The target is a GNAT family N-acetyltransferase from Bacteroidales.

Target sequence: MTERSKIIRFSACDIERLLFRMSSQFTPPLSQQVDIQGYASKLSEHAEFLIMDAEQVDSLVAFYTNHKEHKAYIPLVWVDGAKRRRGIGVRMLTELHRHIKSEGIETVGLEVHKNNSSAYSLYSRLGYRVVEDRNNKWLMCFDL

Starting minibinder: MNFKKLSLSERYLHKIFYQMFMSHFRRKIERGEDAERARRILAFLERENKEVIKAIKEADKEEN

The predicted pose of the binder on its target:
Amino acid sequence: MTERSKIIRFSACDIERLLFRMSSQFTPPLSQQVDIQGYASKLSEHAEFLIMDAEQVDSLVAFYTNHKEHKAYIPLVWVDGAKRRRGIGVRMLTELHRHIKSEGIETVGLEVHKNNSSAYSLYSRLGYRVVEDRNNKWLMCFDL
Amino acid sequence: MNFKKLSLSERYLHKIFYQMFMSHFRRKIERGEDAERARRILAFLERENKEVIKAIKEADKEEN
């Protein structure tokens, strides 16, 4: 029996509903970091979402690709709070890396809030390195 | 719920919500917070979750 990842787009309305419900699971809460309505509009216009486990959707990652520059950016990573173990996030991001590499992407970047040590640990374990100090956030990058 | 009326993306959205809600109520049961009601709600969510999974699989079998 084979589980396969799915790449999907969501409407701005659906993303807004999603972000409001997951807001308190972020560090700091997502509503304190962004205007959720505006952020949902941006994600619906630009982002694809990778979902790893169709039978048990317990994580997702949004990503942008710039094929002309061979770069990707990850604006949003979510792992369900009851399932927050390094194995799930590592598997999901590894699958994303395989997918975008197959499309010719050479580097991927993300920002992580300095207060979010668990996310920082996840990205560091995957091989991401800090490339810029952005006040309350680190900009991290990984070469695919 | 009749998931067949929904697009594939809407089916995934509902699946994500069911996952979040099931995790919430499982945590309440673990903590003993209104556990009897939480178990009833969780049972309902688990049934709906099975139906949405079926609906996602049906949509995935259709070639687009």

All structures and outcomes here are computed predictions, and none has been confirmed by experiment.

## Round 1

On the binder's first helix, Ser9 lies against target Ile8 and Phe10, and Met20 against target Arg21, Met22 and Trp78. What do Ser9→Leu and Met20→Ile do?

Prediction: Predicted affinity falls, so the starting design remains the incumbent. No reliable binding pose emerges. Leucine may be too bulky, or branched isoleucine may lack methionine's reach.

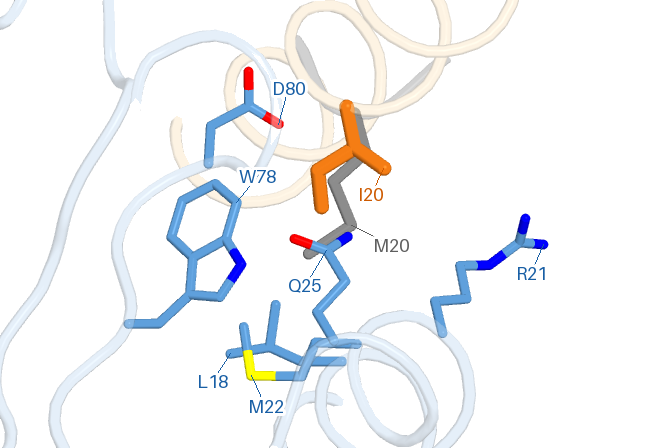
Met20→Ile overlaid on the earlier pose near target Met22 and Trp78, with the old side chain gray, the new orange and target residues blue. Each close-up shows one of several predicted models, with close polar atoms joined by dashes; some don't hold up in repeat predictions, and the text doesn't count them.

## Round 2

Binder Leu13 touches target Asp14, while Asp60, on the second helix, forms a salt bridge with target Lys6. How do Leu13→Gln and Asp60→Ile fare?

Prediction: The calculation disfavors the pair and cannot place the binder reliably. Isoleucine cannot form the salt bridge, which may contribute.

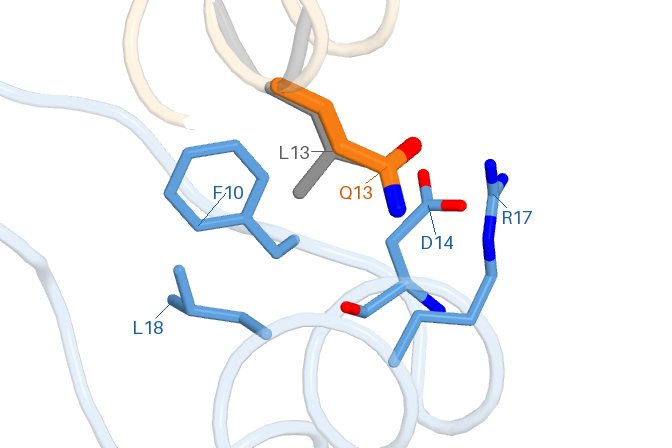
Leu13→Gln overlaid on the earlier pose beside target Asp14 and Leu18.

## Round 3

Binder Ser9 touches target Ile8 and Phe10, and binder Phe17 rests against target Arg17, Leu18 and Arg21. What follows from Ser9→Ala and Phe17→Glu?

Prediction: Predicted affinity rises, making this the incumbent. Ala9 keeps the Phe10 contact, and Glu17 forms salt bridges with both arginines. Matching their positive charge probably helps, though the alanine may also contribute.

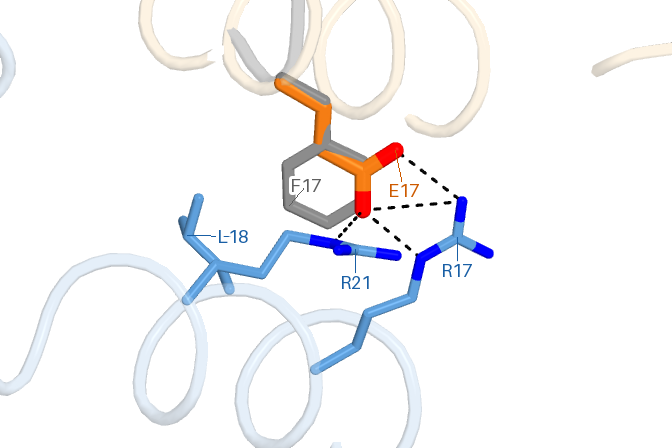
Phe17→Glu with target Arg17, Leu18 and Arg21.

## Round 4

Binder Glu17 pairs with target Arg17 and Arg21, and second-helix Glu63 with target Lys6. What happens with Glu17→Arg and Glu63→Arg?

Prediction: The variant is predicted to bind far worse, with no dependable pose. Both substitutions put positive charge opposite positive charge, probably turning attraction into repulsion.

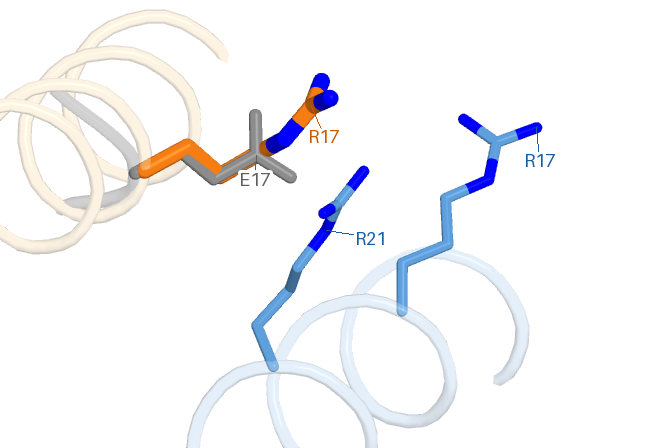
Glu17→Arg with target Arg17 and Arg21.

## Round 5

Binder Phe21 leans on target Arg21, and binder Ser23 hydrogen-bonds to target Asp80. What comes of Phe21→Leu and Ser23→Arg?

Prediction: Predicted affinity increases, and both substitutions are kept. Leu21 only grazes Arg21, while Arg23 forms a salt bridge with Asp80 and touches target Ala82. Binder Tyr12 also gains a hydrogen bond to target Asp53. These polar contacts may outweigh the lost aromatic packing.

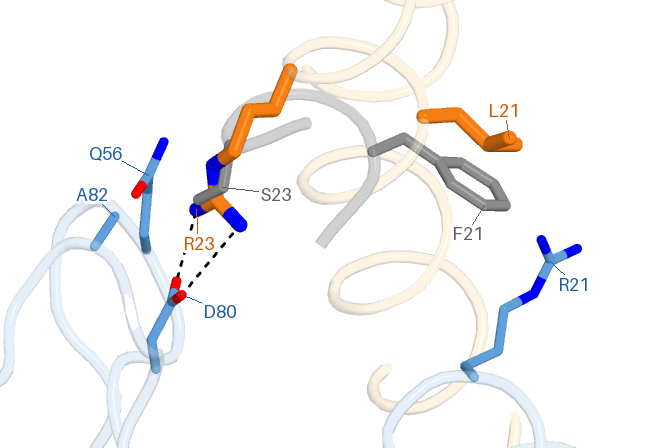
Ser23→Arg and Phe21→Leu near target Arg21, Asp80 and Ala82.

## Round 6

Binder Leu21 grazes target Arg21. Salt bridges join binder Arg23 to target Asp80, Asp60 to target Arg4 and Lys6, and Glu63 to that same lysine. How do Leu21→Met, Arg23→Thr, Asp60→Glu and Glu63→Met fare?

Prediction: Predicted affinity decreases. Met21 remains peripheral, Thr23 hydrogen-bonds to Asp80, Glu60 merely touches Lys6, and Met63 has no stable partner. Losing the salt bridges together is a plausible cause.

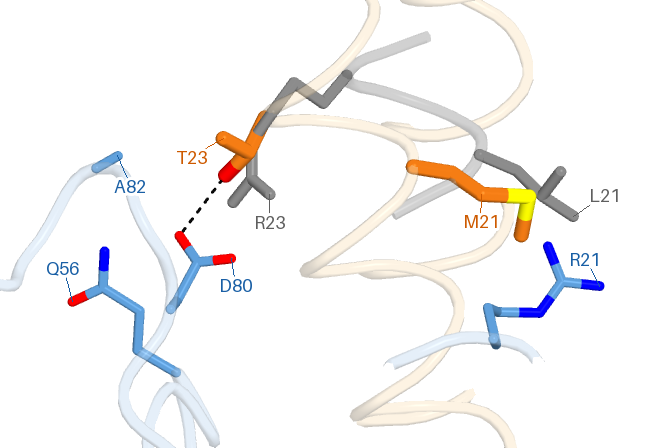
Arg23→Thr and Leu21→Met near target Arg21 and Asp80.

## Round 7

Binder Ile16 sits against target Leu18 and Val57, while binder Leu21 skims target Arg21. What do Ile16→Thr and Leu21→Ile do?

Prediction: Predicted affinity falls sharply, and the pose becomes uncertain. The likelier cause is a smaller, polar threonine facing a hydrophobic patch, though neither substitution is tested alone.

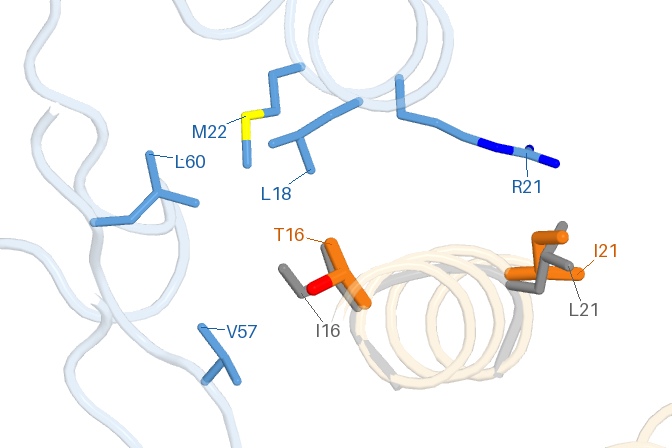
Ile16→Thr and Leu21→Ile overlaid on the earlier pose near target Leu18, Arg21 and Val57.

## Round 8

Binder Leu8 touches target Ile8, and binder Glu63 pairs with target Lys6. What follows from Leu8→Glu and Glu63→Asp?

Prediction: This design is predicted to bind worse. Glu8 picks up a salt bridge to Lys6, while the shorter Asp63 loses its own. Relocating the bridge apparently does not repay the lost hydrophobic contact.

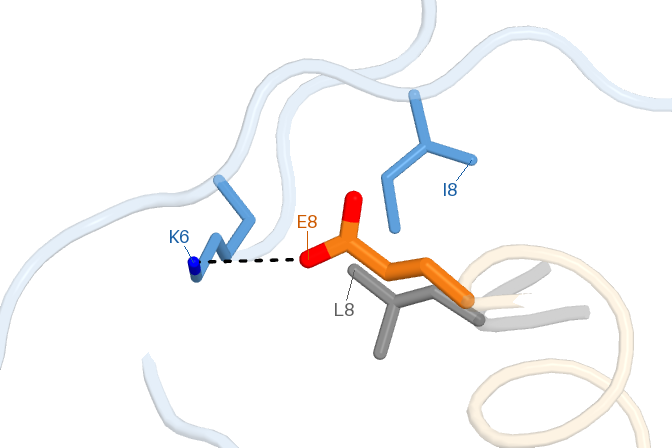
Leu8→Glu with target Lys6 and Ile8.

## Round 9

Binder Leu13 touches target Asp14, Arg17 and Leu18. Binder Lys15 pairs with target Asp53, hydrogen-bonds to the target's Ala54 backbone and lies along its Gln56 and Val57. What about Leu13→Met and Lys15→Ala?

Prediction: The pair is disfavored by the calculation. Met13 touches target Phe10, Asp14 and Leu18, but Ala15 retains only Val57. Removing lysine's polar contacts may explain the decline.

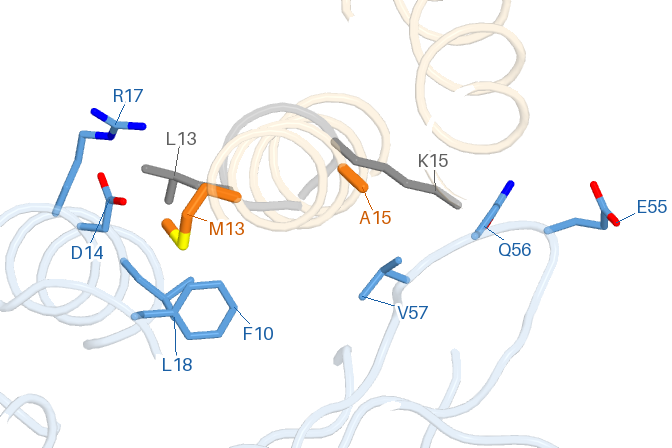
Leu13→Met and Lys15→Ala near target Phe10, Asp14 and Val57.

## Round 10

Binder Leu13 still meets target Asp14, Arg17 and Leu18, and binder Arg23 meets target Asp80 and Ala82. What happens with Leu13→Ala and Arg23→Thr?

Prediction: Predicted affinity is essentially unchanged, and the incumbent stays. Ala13 touches target Phe10 and Asp14, while Thr23 trades the Asp80 salt bridge for a hydrogen bond. Both smaller residues may be adequate, or their effects may cancel.

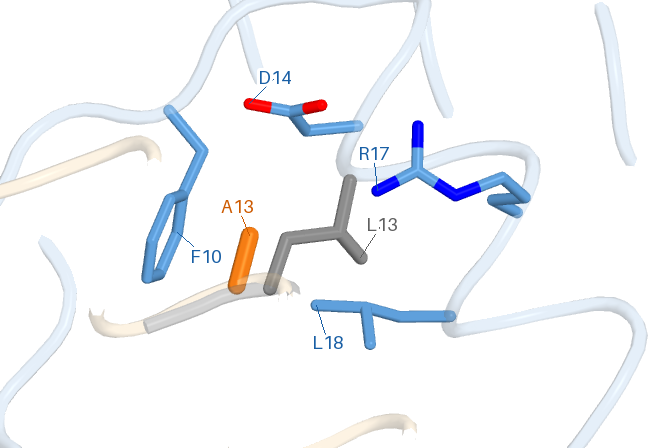
Leu13→Ala with target Phe10, Asp14, Arg17 and Leu18.

## Round 11

Binder Met20 nestles among target Arg21, Met22 and Trp78, and binder Arg23 pairs with target Asp80. How do Met20→Tyr and Arg23→His fare?

Prediction: Predicted affinity decreases greatly. Tyr20 touches only Arg21, and His23 makes no lasting contact. A rigid ring probably fits poorly where flexible methionine lay, and the shorter, mostly neutral histidine gives up the salt bridge.

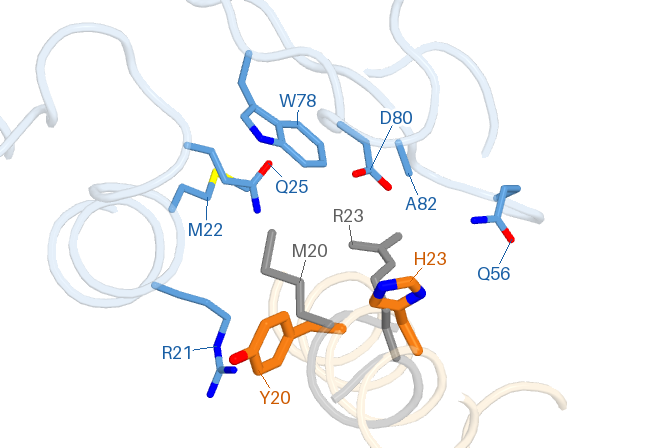
Met20→Tyr and Arg23→His near target Arg21, Trp78 and Asp80.

## Round 12

Binder Leu13 contacts target Asp14, Arg17 and Leu18, while second-helix Ile53 brushes target Glu55. What comes of Leu13→Ala and Ile53→Thr?

Prediction: The calculation favors this design, which becomes the incumbent. Ala13 meets target Phe10 and Asp14, Thr53 rests against Glu55, and binder Lys15 hydrogen-bonds to that glutamate's backbone. Since Ala13 brings no net gain alongside Thr23, the polar Thr53 may make the difference, though it is not isolated.

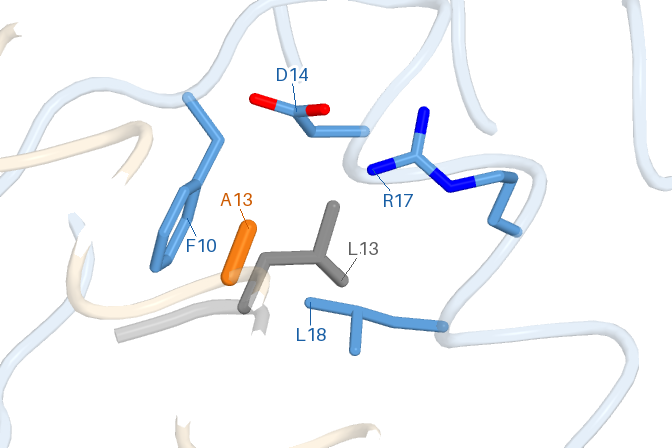
Leu13→Ala amid target Phe10, Asp14, Arg17 and Leu18.

## Round 13

Binder Arg23 and Asp60 pair with target Asp80 and Lys6, respectively, while second-helix Glu48 and Asn49 have no regular target partners. What do Arg23→Thr, Glu48→Arg, Asn49→Thr and Asp60→Glu do?

Prediction: The variant is predicted to bind better, and all four are kept. Thr23 touches and hydrogen-bonds to Asp80, and Glu60 preserves the Lys6 salt bridge, unlike in round 6. Arg48 and Thr49 make no persistent target contact. These contacts do not clearly explain the gain.

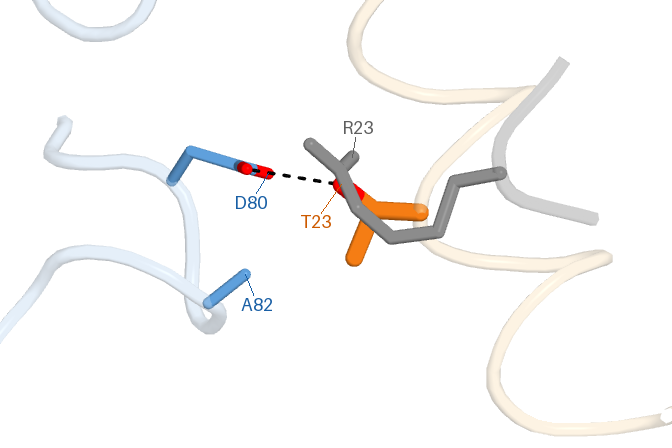
Arg23→Thr with target Asp80 and Ala82.

## Round 14

Binder Lys15 contacts target Ala54 and Val57, Glu17 bridges target Arg17 and Arg21, Leu21 touches target Arg21, and Glu63 now lacks a stable partner. What follows from Lys15→Tyr, Glu17→Pro, Leu21→Glu and Glu63→Gln?

Prediction: The calculation strongly disfavors the set and finds no trustworthy pose. Proline removes the charge facing the arginines and may distort the helix, although the other substitutions could contribute.

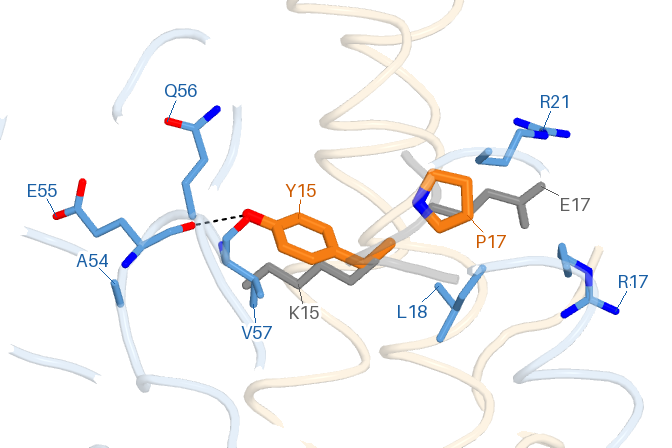
Lys15→Tyr and Glu17→Pro near target Arg17, Arg21, Ala54 and Val57.

## Round 15

Binder Ala9 touches target Phe10, and binder Ile16 fits against target Leu18, Val57 and Leu60. What happens with Ala9→Val and Ile16→Tyr?

Prediction: Predicted affinity falls steeply, leaving the binder's placement unresolved. Both side chains grow, so crowding is plausible, especially from tyrosine in the hydrophobic patch.

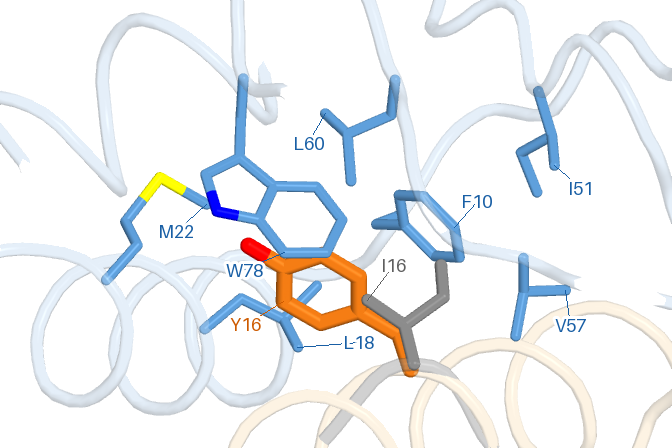
Ile16→Tyr overlaid on the earlier pose near target Leu18, Val57 and Leu60.

## Round 16

Binder Tyr12 spans target Lys6, Ile8, Phe10, Ile51 and Val57. Binder Ala13 meets target Phe10 and Asp14, Lys15 meets target Ala54 and Val57, and Ile16 meets target Leu18, Val57 and Leu60. How do Tyr12→Ala, Ala13→Trp, Lys15→Val and Ile16→Leu fare?

Prediction: The design is predicted to bind much worse, without a reliable pose. Removing tyrosine's broad surface while adding bulk next door probably spoils the fit, but the four effects cannot be separated.

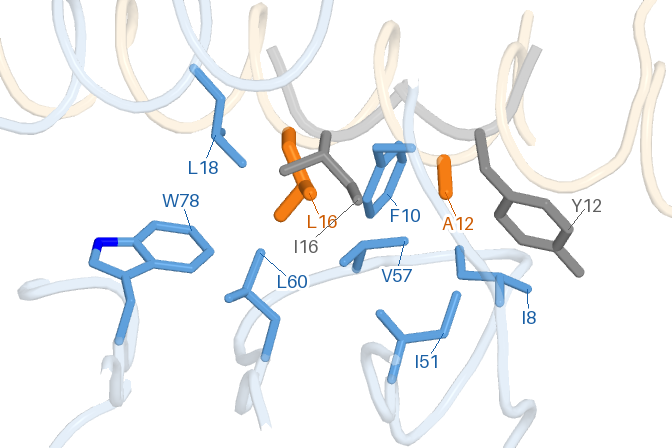
Ile16→Leu and Tyr12→Ala near target Phe10, Leu18, Ile51 and Val57.

## What the predictions favor

The best design comes from round 13 and is predicted to bind far better than the start. It carries Ser9→Ala, Leu13→Ala, Phe17→Glu, Phe21→Leu, Ser23→Thr, Glu48→Arg, Asn49→Thr, Ile53→Thr and Asp60→Glu.

Final sequence: MNFKKLSLAERYAHKIEYQMLMTHFRRKIERGEDAERARRILAFLERRTKEVTKAIKEAEKEEN

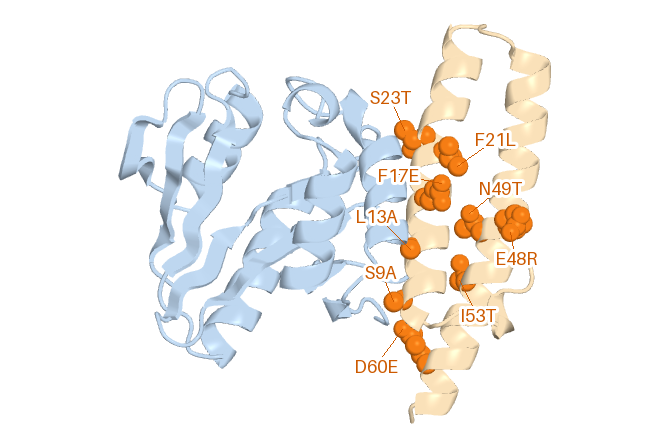
The final complex, with the target pale blue, the binder pale orange and side chains that differ from the start as orange spheres.

The binder's first helix carries most of the interface. The predictions favor a hydrophobic center: aromatic Tyr12 over target Ile8, Phe10 and Ile51, aliphatic Ile16 against target Leu18 and Val57, and flexible Met20 reaching target Met22 and Trp78. Small residues suit binder positions 9 and 13, beside target Phe10.

Around this center, they favor glutamate at binder position 17 for target Arg17 and Arg21, lysine at 15 for the target backbone near Ala54, a hydrogen-bond donor such as threonine at 23 for target Asp80, and an acid at 60 for target Lys6.

Because substitutions always come in groups, the warnings are inferences. The calculation disfavors designs with arginine or proline at binder position 17, threonine or tyrosine at 16, isoleucine or tyrosine at 20, or alanine in place of Tyr12 or Lys15.